Researcher: The target is UPF0102 protein ENP46_16745 from Chloroflexota, or possibly one domain of it: MMDRRRLGTAGERLAARYLEGQGYRVLARNVRLPPWGEIDLVAERDGTLVLVEVRVRRGHAFGGALASIGPTKRTRMLRTALAYLATLGDAAPPARIDLVAVTLDRAGRPVHIIHITNAVEAE

The starting nanobody, numbered sequentially along its chain, is: QVQLQESGGGLVQAGESLRLSCAASGGTFSRYAMGWFRQAPGKEREFVASITPTGGGQYAMDFVKGRFTISRDNSKNTLYLQMNSLKPEDTAVYYCAAGRAGYLSDREEEYDYWGQGTQVTVSS

Predicted starting complex, target first:
């Protein structure tokens, strides 16, 4: 059985592979933006930057909760994304925030992957 | 067009530190995302770390995480790589690179301008 750190790393690798299989180019991983936080994956498709939050869990427990985003987390994800785009200066292309939720079995194999485009939108 | 020149390489013992510099001229340094790549003898060039135009965001490969720190000083048009706890497997030619697109990337094709490289040799 994987510990939490290895589970998160395995899930992020699977999310990146999933996205590449869907035609995205994964450009960066675990992008640090102190003091705001970290972006799990940064990808690109068709001229749009896609800032990806990855969620990972084992088993087949309530999978819907894995894909939902509460208001506090939504605000933090948006703030971190905006901070990243600000670091690009005038070069920032169009961007969106997606969620990839990965459920793994006990052996670490993917049982289910949910990709939600535009999971967080500015209001 | 920007021109890039690395410096600070050399021969060191395992466990020691080096700081590489990359001086930029001939362009607007602050508009570029910058990266470090390395190429060991007989191997393909590989990504090490990248930093956004303002320096506010950065990405580094796991094999150097915690040991190498990328930074930049836009007032001096200089990119840095602080390399701590060096290992023999870190022996390589290190290249700096600049990308006009301005976003972080570990992909070589996203970088338009390249330095000539500086040799780092880590002996045991």
């Amino acid at each position: 059985m994987m510990d939490r750190r290895r589970l998160g790393t395995a899930g992020e690798r699977l999310a990146a592979r999933y996205l590449e299989g869907q035609g995205y180019r994964v450009l960066a991983r675990n992008v640090r933006l102190p003091p705001w936080g970290e972006i799990d994956l940064v990808a690109e498709r068709d001229g749009t930057l896609v800032l990806v939050e990855v969620r990972v869990r084992r088993g087949h427990a309530f999978g819907g909760a894995l894909a939902s985003i509460g208001p506090t987390k939504r605000t933090r994800m948006l703030r971190t994304a905006l901070a990243y785009l600000a670091t690009l200066g005038d070069a920032a292309p169009p961007a969106r925030i997606d969620l990839v939720a990965v459920t793994l079995d006990r052996a670490g194999r993917p049982v289910h992957i949910i990709h939600i485009t535009n999971a967080v939108e500015a209001e | 067009q920007v021109q890039l020149q690395e410096s600070g390489g050399g021969l060191v013992q395992a466990g020691e530190s080096l700081r590489l510099s990359c001086a930029a001229s001939g362009g607007t340094f602050s508009r570029y995302a910058m990266g470090w790549f390395r190429q060991a003898p007989g191997k393909e060039r590989e990504f090490v770390a990248s930093i956004t135009p303002t320096g506010g965001g950065q990405y580094a490969m796991d094999f150097v995480k915690g040991r190498f720190t990328i930074s930049r000083d836009n007032s001096k048009n200089t990119l840095y790589l602080q390399m701590n706890s060096l290992k023999p497997e870190d022996t390589a030619v290190y290249y700096c690179a600049a990308g006009r697109a301005g976003y972080l990337s570990d992909r070589e094709e996203e970088y338009d301008y390249w330095g000539q490289g500086t040799q780092v040799t880590v002996s045991s």

Modeller: All structures and binding outcomes here are computed rather than measured.

Researcher: What does R107F, in the binder's CDR3, do?

Modeller: It comes out far behind the starting design in the prediction. The arginine forms a salt bridge with the target's E20 and lies against its R25, despite their like charges. With phenylalanine, the binder has no reliable placement. Losing the charge that pairs with E20 is a likely cause, and the starting design remains our template.

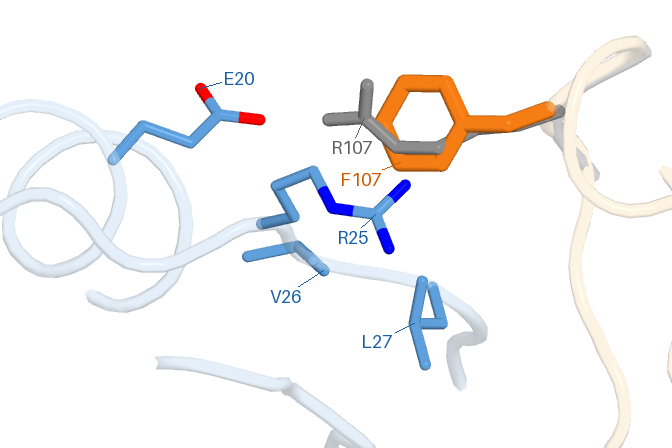
R107F near target residues E20, R25, V26 and L27, with the old side chain in gray, the new one in orange and the target's residues in blue. These views use one predicted model apiece and draw its polar contacts as dashes; a bond that most other predictions lack is treated as absent in the text.

Researcher: And S105D, in the same loop?

Modeller: That is a large predicted loss. The serine only grazes the target's L27, yet the aspartate mutant has no dependable docked structure. A charge may be hard to accommodate beside that leucine, though so faint a contact explains little. Serine stays.

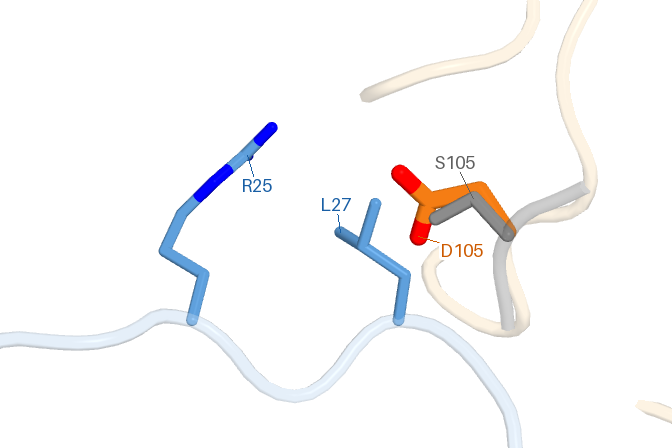
S105D beside target residues R25 and L27.

Researcher: How does E110Y fare, further along CDR3?

Modeller: The modelled interaction gets stronger. The glutamate makes a salt bridge with the target's R25. Tyrosine instead hydrogen-bonds to the target's R25 and E44 and rests against R25 and L27. Its ring and hydroxyl seem to suit strands that present polar and hydrophobic groups together. This mutant becomes the template.

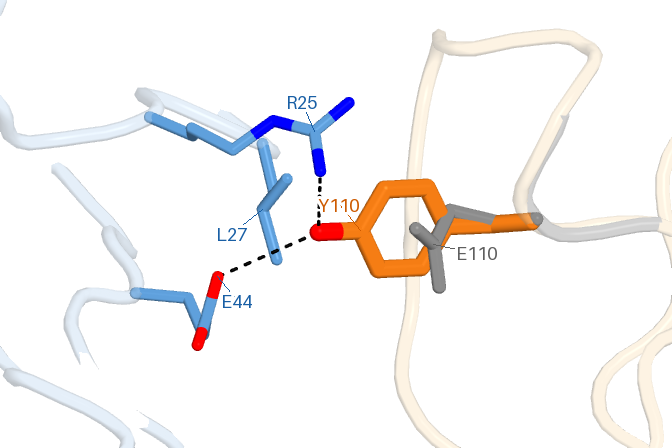
E110Y with target residues R25, L27 and E44.

Researcher: What about Y103P, also in CDR3?

Modeller: It is superior by the score, and we carry it forward. The tyrosine lies on a hydrophobic patch of the target made of L27, L49, L88 and P93, while proline keeps only L27 and L49. The contacts alone don't explain the gain. Proline restricts the backbone, so it may hold the loop in a suitable shape.

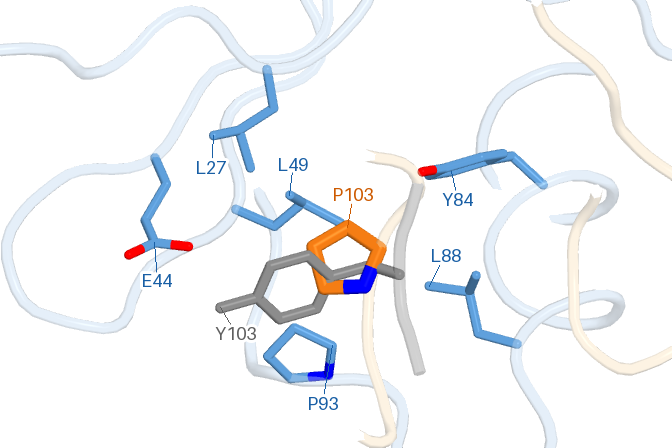
Y103P among target residues L27, E44, L49, Y84, L88 and P93.

Researcher: Suppose the binder's position 110 changes again, with Y110N?

Modeller: The mutant falls behind the template in the prediction. Asparagine keeps a hydrogen bond to the target's R25, but loses the one to E44 and the ring's packing against R25, L27 and E44. Both glutamate and asparagine offer R25 a polar partner, so tyrosine's advantage probably comes from its reach and broad surface. We keep it.

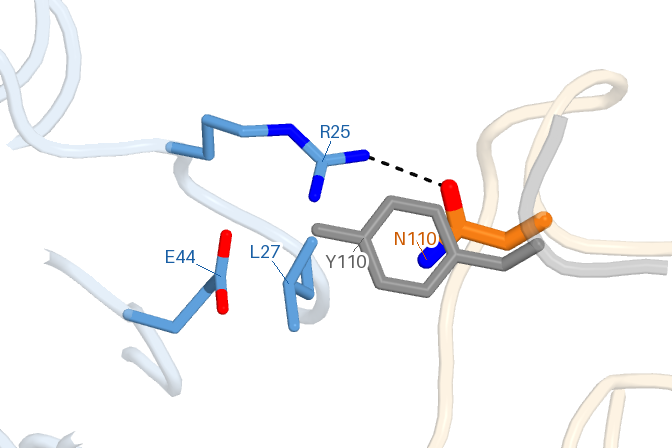
Y110N facing target residues R25, L27 and E44.

Researcher: Over in CDR2, what happens with G57Q?

Modeller: The modelled interaction gets much weaker, so the template stands. Glycine just brushes the target's R32, L33 and T87. Glutamine settles against its V31, L33 and T87 and hydrogen-bonds to the R32 backbone, and the binder's T52 gains a bond to the T87 backbone. However, the binder's Q58 loses its backbone bond with the target's R32, and its Y59 and L104 come away from the target's R29 and V31, respectively. The rearrangement may cost more than the new contacts return.

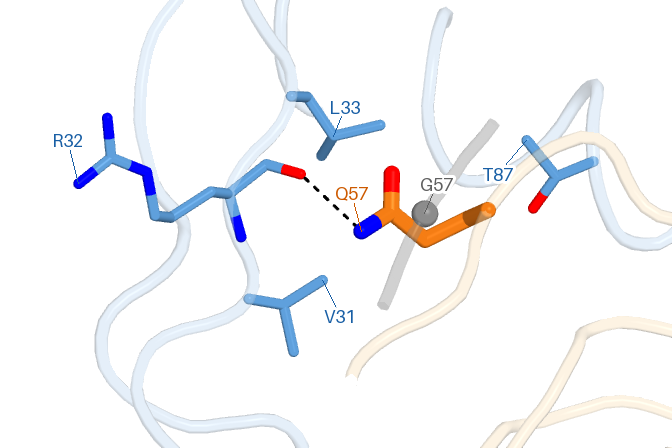
G57Q with target residues V31, R32, L33 and T87.

Researcher: And next door, G56R?

Modeller: That is inferior by the score and is set aside. Both residues merely skim the target's R32, L33, P34 and T87, so the contacts give no clear reason. The loop may depend on glycine's backbone freedom, and arginine finds no partner to compensate.

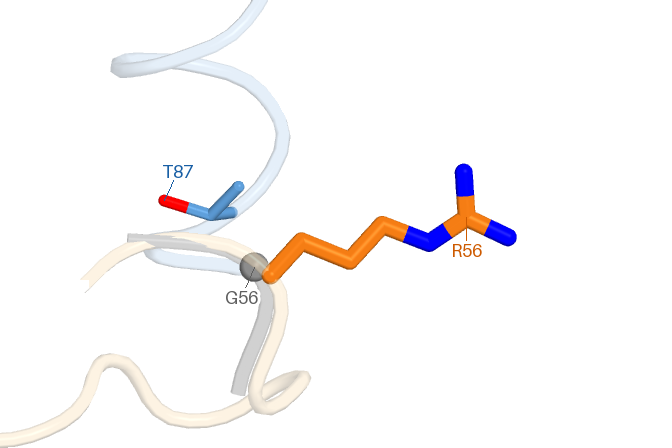
G56R near target residue T87.

Researcher: What does T54L do in that loop?

Modeller: The prediction is essentially level. Either residue lies against the target's T87 and shares a backbone-to-backbone hydrogen bond with it. Leucine also reaches the target's G89, and the binder's T52 picks up contact with the target's Y84, to no evident benefit. The backbone bond may matter more than the side chain here. The template keeps threonine.

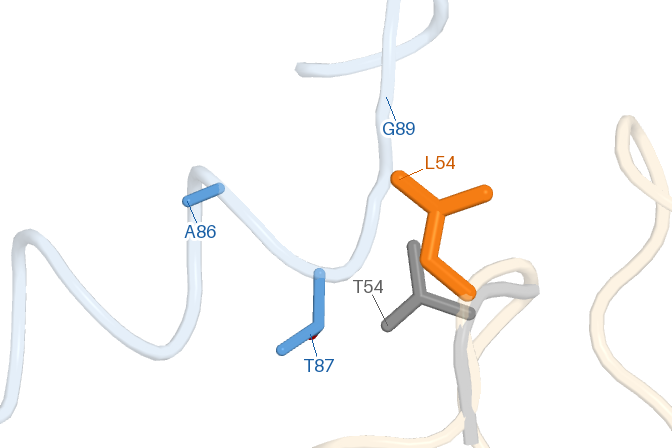
T54L beside target residues A86, T87 and G89.

Researcher: How about R31S, in CDR1?

Modeller: There is no appreciable predicted change. The binder's arginine forms a salt bridge with the target's D90, and serine makes no lasting contact. That bridge appears to contribute little, as is common for charge pairs exposed to water. The template is unchanged.

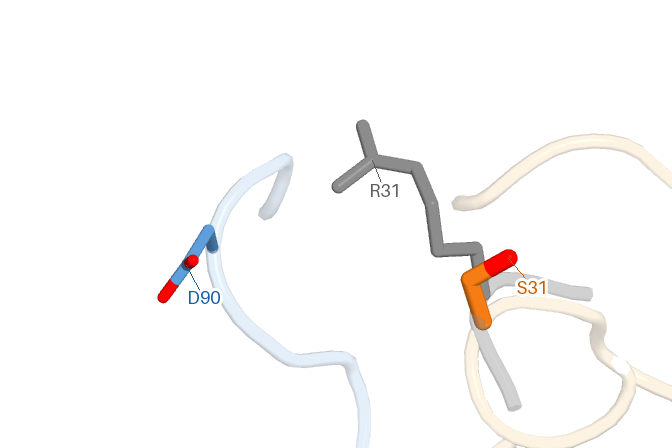
R31S opposite target residue D90.

Researcher: Back in CDR3, what is the result of R107T?

Modeller: A large predicted loss, and we retain arginine. In this template it pairs with the target's E20, lies along R25 and hydrogen-bonds to the V26 backbone. The threonine mutant cannot be placed with confidence. An aromatic and a small polar replacement both do badly, which suggests a need for arginine's length and positive charge.

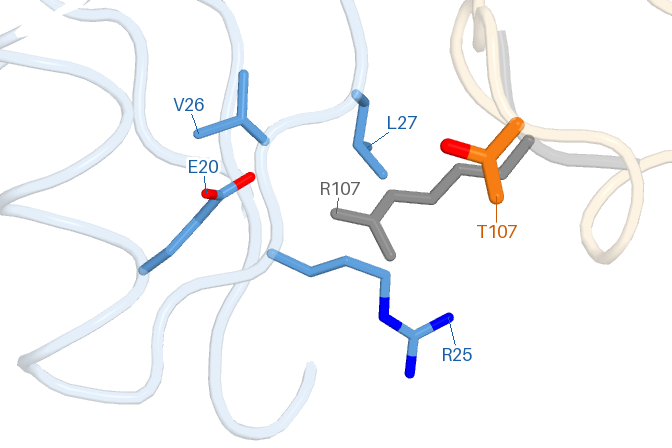
R107T with target residues E20, R25, V26 and L27.

Researcher: And L104Q, in the same loop?

Modeller: It lands far behind in the prediction. Leucine nestles against the target's V31 and Y84, with its backbone hydrogen-bonded to Y84. Glutamine still touches V31 and makes a hydrogen bond to Y84, but loses the packing on that ring and the backbone bond. The binder's T52 gains contact with the target's Y84, and its P103 with L88 and P93, without making up the difference. This spot seems to favor a nonpolar side chain, and leucine stays.

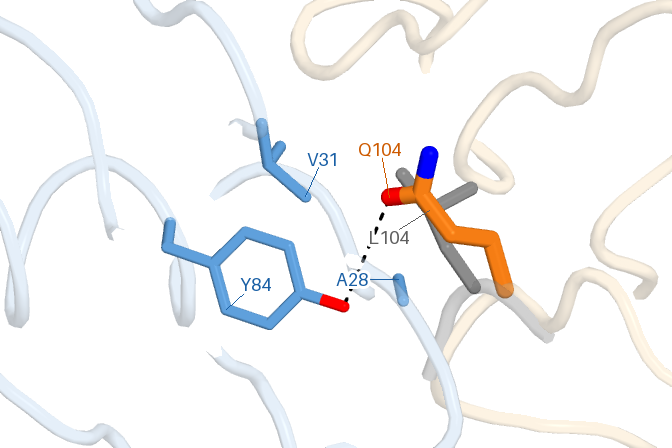
L104Q near target residues A28, V31 and Y84.

Researcher: What comes of Y59W, in CDR2?

Modeller: By the score it is far inferior, and we leave it out. Tyrosine rests on the target's A28 and R29. Tryptophan keeps both, reaches V31 and adds a hydrogen bond to the R29 backbone. Those contacts don't account for the result, though the larger ring might fit awkwardly against this strand.

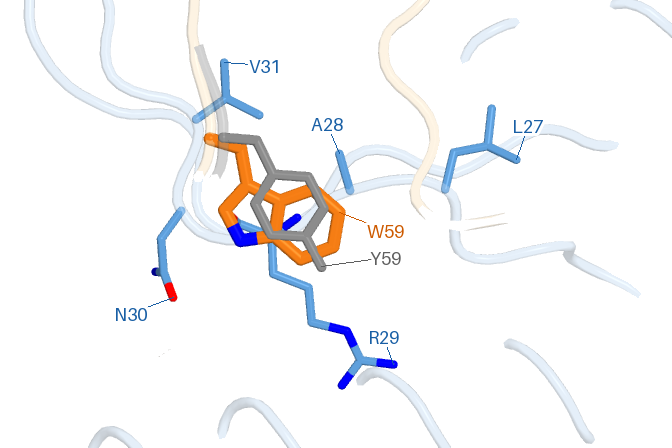
Y59W alongside target residues L27, A28, R29, N30 and V31.

Researcher: What about G102F, in CDR3?

Modeller: The modelled interaction weakens sharply. Glycine lightly touches the target's L88 and A91, and phenylalanine lies against its P93. Meanwhile the binder's T52 loses the target's L88, P103 loses the target's L49, and L104 loses its backbone bond to the target's Y84. The ring probably pushes its neighbors off the hydrophobic patch. Glycine is retained.

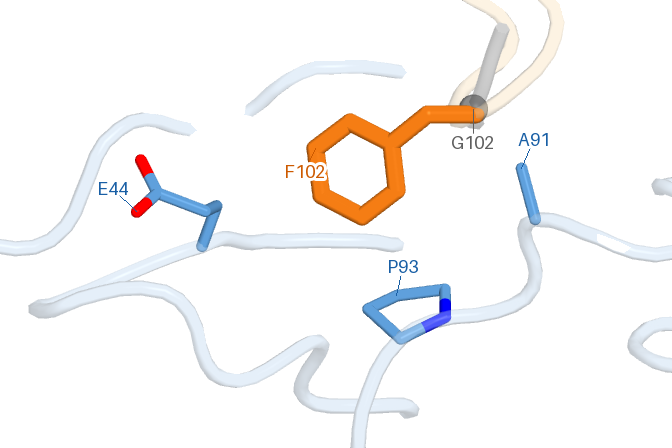
G102F with target residues E44, A91 and P93.

Researcher: How does Y59L compare with the template?

Modeller: It is a predicted loss, though smaller than with tryptophan. Leucine holds on to the target's A28 but not R29, while the binder's S105 gains a hydrogen bond to the target's L27 backbone. With both a larger and a smaller residue behind, tyrosine seems the best fit of the three in this template, and it remains.

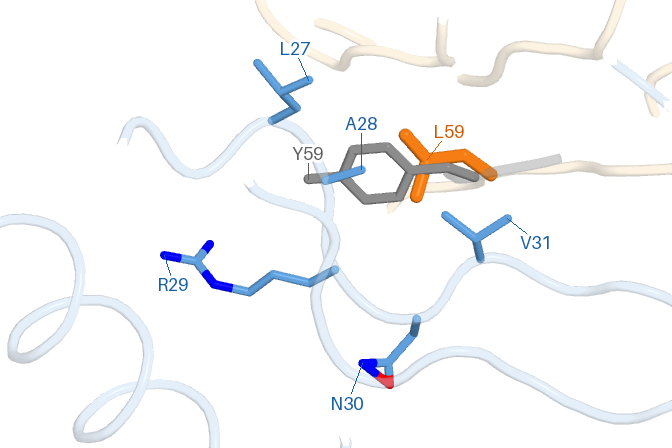
Y59L alongside target residues L27, A28, R29, N30 and V31.

Researcher: And G57R, also in CDR2?

Modeller: That mutant trails far behind in the prediction and is dropped. Where glycine sits lightly by the target's R32, L33 and T87, arginine leaves the complex without a trustworthy arrangement. A positive charge near the target's R32 could be unfavorable. Like glutamine, it also brings a strongly polar tip close to L33.

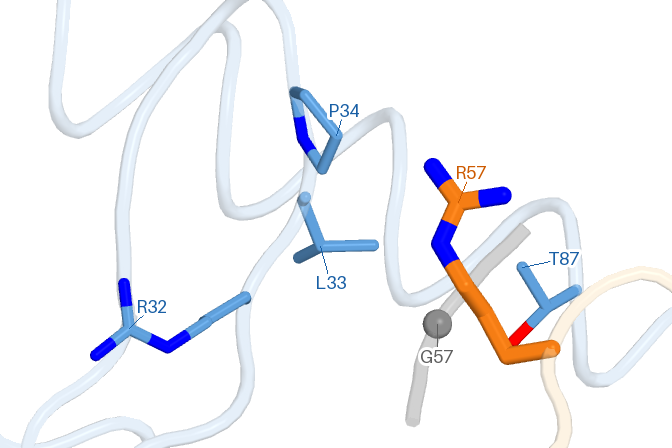
G57R near target residues R32, L33, P34 and T87.

Researcher: What does G99R do, in CDR3?

Modeller: It comes out ahead in the prediction and becomes the template. Glycine has no persistent contact, whereas arginine lies across the target's L27 and forms a salt bridge with E44, which presumably outweighs the like charge of nearby R25. The binder's R31 gains contact with the target's A91 and a bond to the D90 backbone, and its T52 meets the target's Y84. The gain comes even though the binder's Q58 loses its backbone bond with the target's R32, and Y59 leaves the target's A28 and R29.

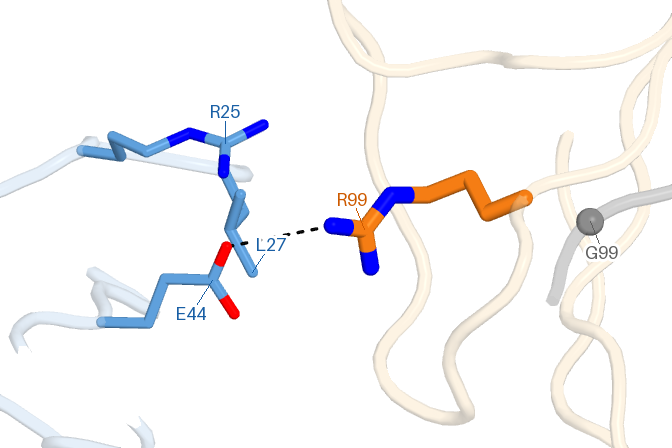
G99R with target residues R25, L27 and E44.

Researcher: On that template, what happens with G57Y?

Modeller: It gives a predicted gain, and we adopt it. Glycine here only grazes the target's T87, while tyrosine covers V31, L33 and T87, although the binder's Y59 loses a bond to the target's R29 backbone. Glutamine reaches the same three residues, so contact alone is not enough, and a less polar side chain may suit them better. The template also differs from the one carrying glutamine or arginine at 57, which limits the comparison.

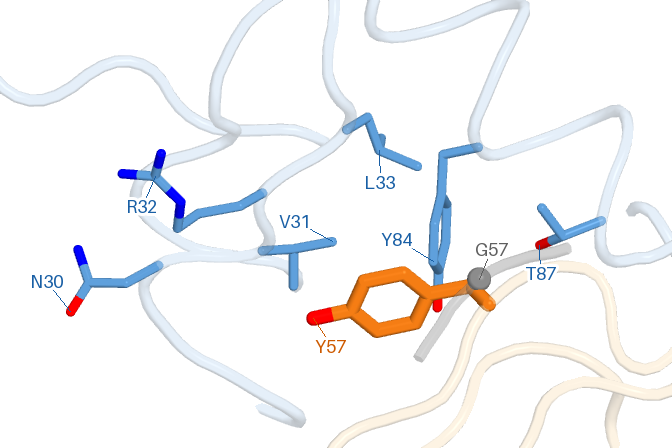
G57Y among target residues N30, V31, R32, L33, Y84 and T87.

Researcher: And Y57M, at that same binder position?

Modeller: The two are about even by the score. Methionine gives up the ring's contacts with the target's V31, L33 and T87 and only brushes R32. Elsewhere, the binder's T54 and Q58 gain hydrogen bonds to the backbones of the target's A86 and R29, respectively, and its D106 meets the target's A28. These may compensate, so the ring does not look essential. Tyrosine stays.

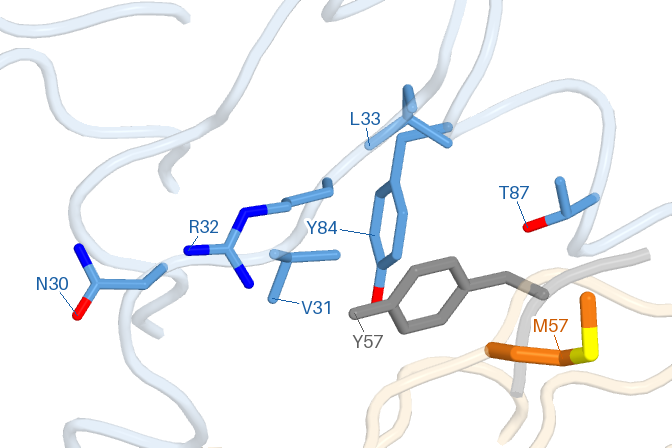
Y57M among target residues N30, V31, R32, L33, Y84 and T87.

Researcher: Which design is best overall?

Modeller: The one carrying G57Y, G99R, Y103P and E110Y, which is far ahead of the start in the prediction and has a confidently modelled interface. Its sequence is: QVQLQESGGGLVQAGESLRLSCAASGGTFSRYAMGWFRQAPGKEREFVASITPTGGYQYAMDFVKGRFTISRDNSKNTLYLQMNSLKPEDTAVYYCAARRAGPLSDREEYYDYWGQGTQVTVSS

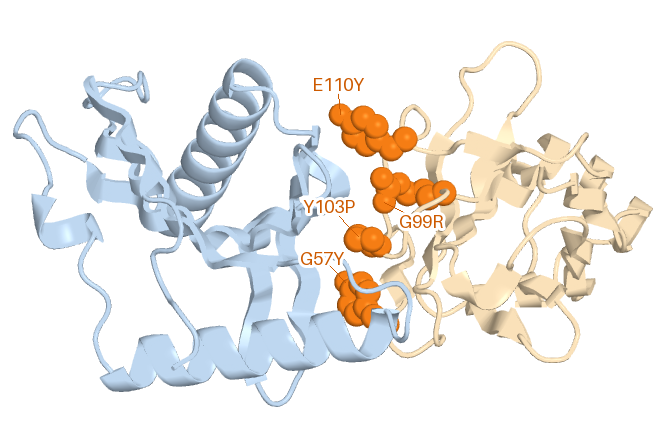
The whole final complex, with the target in pale blue, the binder in pale orange and the side chains that differ from the start as orange spheres.

Researcher: So what does this target want from a binder?

Modeller: The predictions favor a CDR3 that meets the charges around the target's L27. That means arginine at binder position 107 for the target's E20, arginine at 99 for its E44, and tyrosine at 110 lying over its R25 and L27. The binder's S105 and D106 hydrogen-bond to the L27 backbone. Alongside, they favor proline at 103 on the target's L49, L88 and P93, and leucine at 104, whose backbone bonds to the target's Y84.

In CDR2, the binder's T52, P53 and T54 hold the helix bearing the target's T87 and L88. Position 57 does well with tyrosine or methionine, and 59 is best left as tyrosine among the residues tried. Position 54 tolerates leucine, and 31 in CDR1 tolerates serine.

The predictions disfavor replacing the binder's R107, bulky residues in place of G56 or G102, aspartate at 105, glutamine at 104, and glutamine or arginine at 57. They also caution against choosing a side chain just because it adds contacts, especially when its neighbors lose theirs.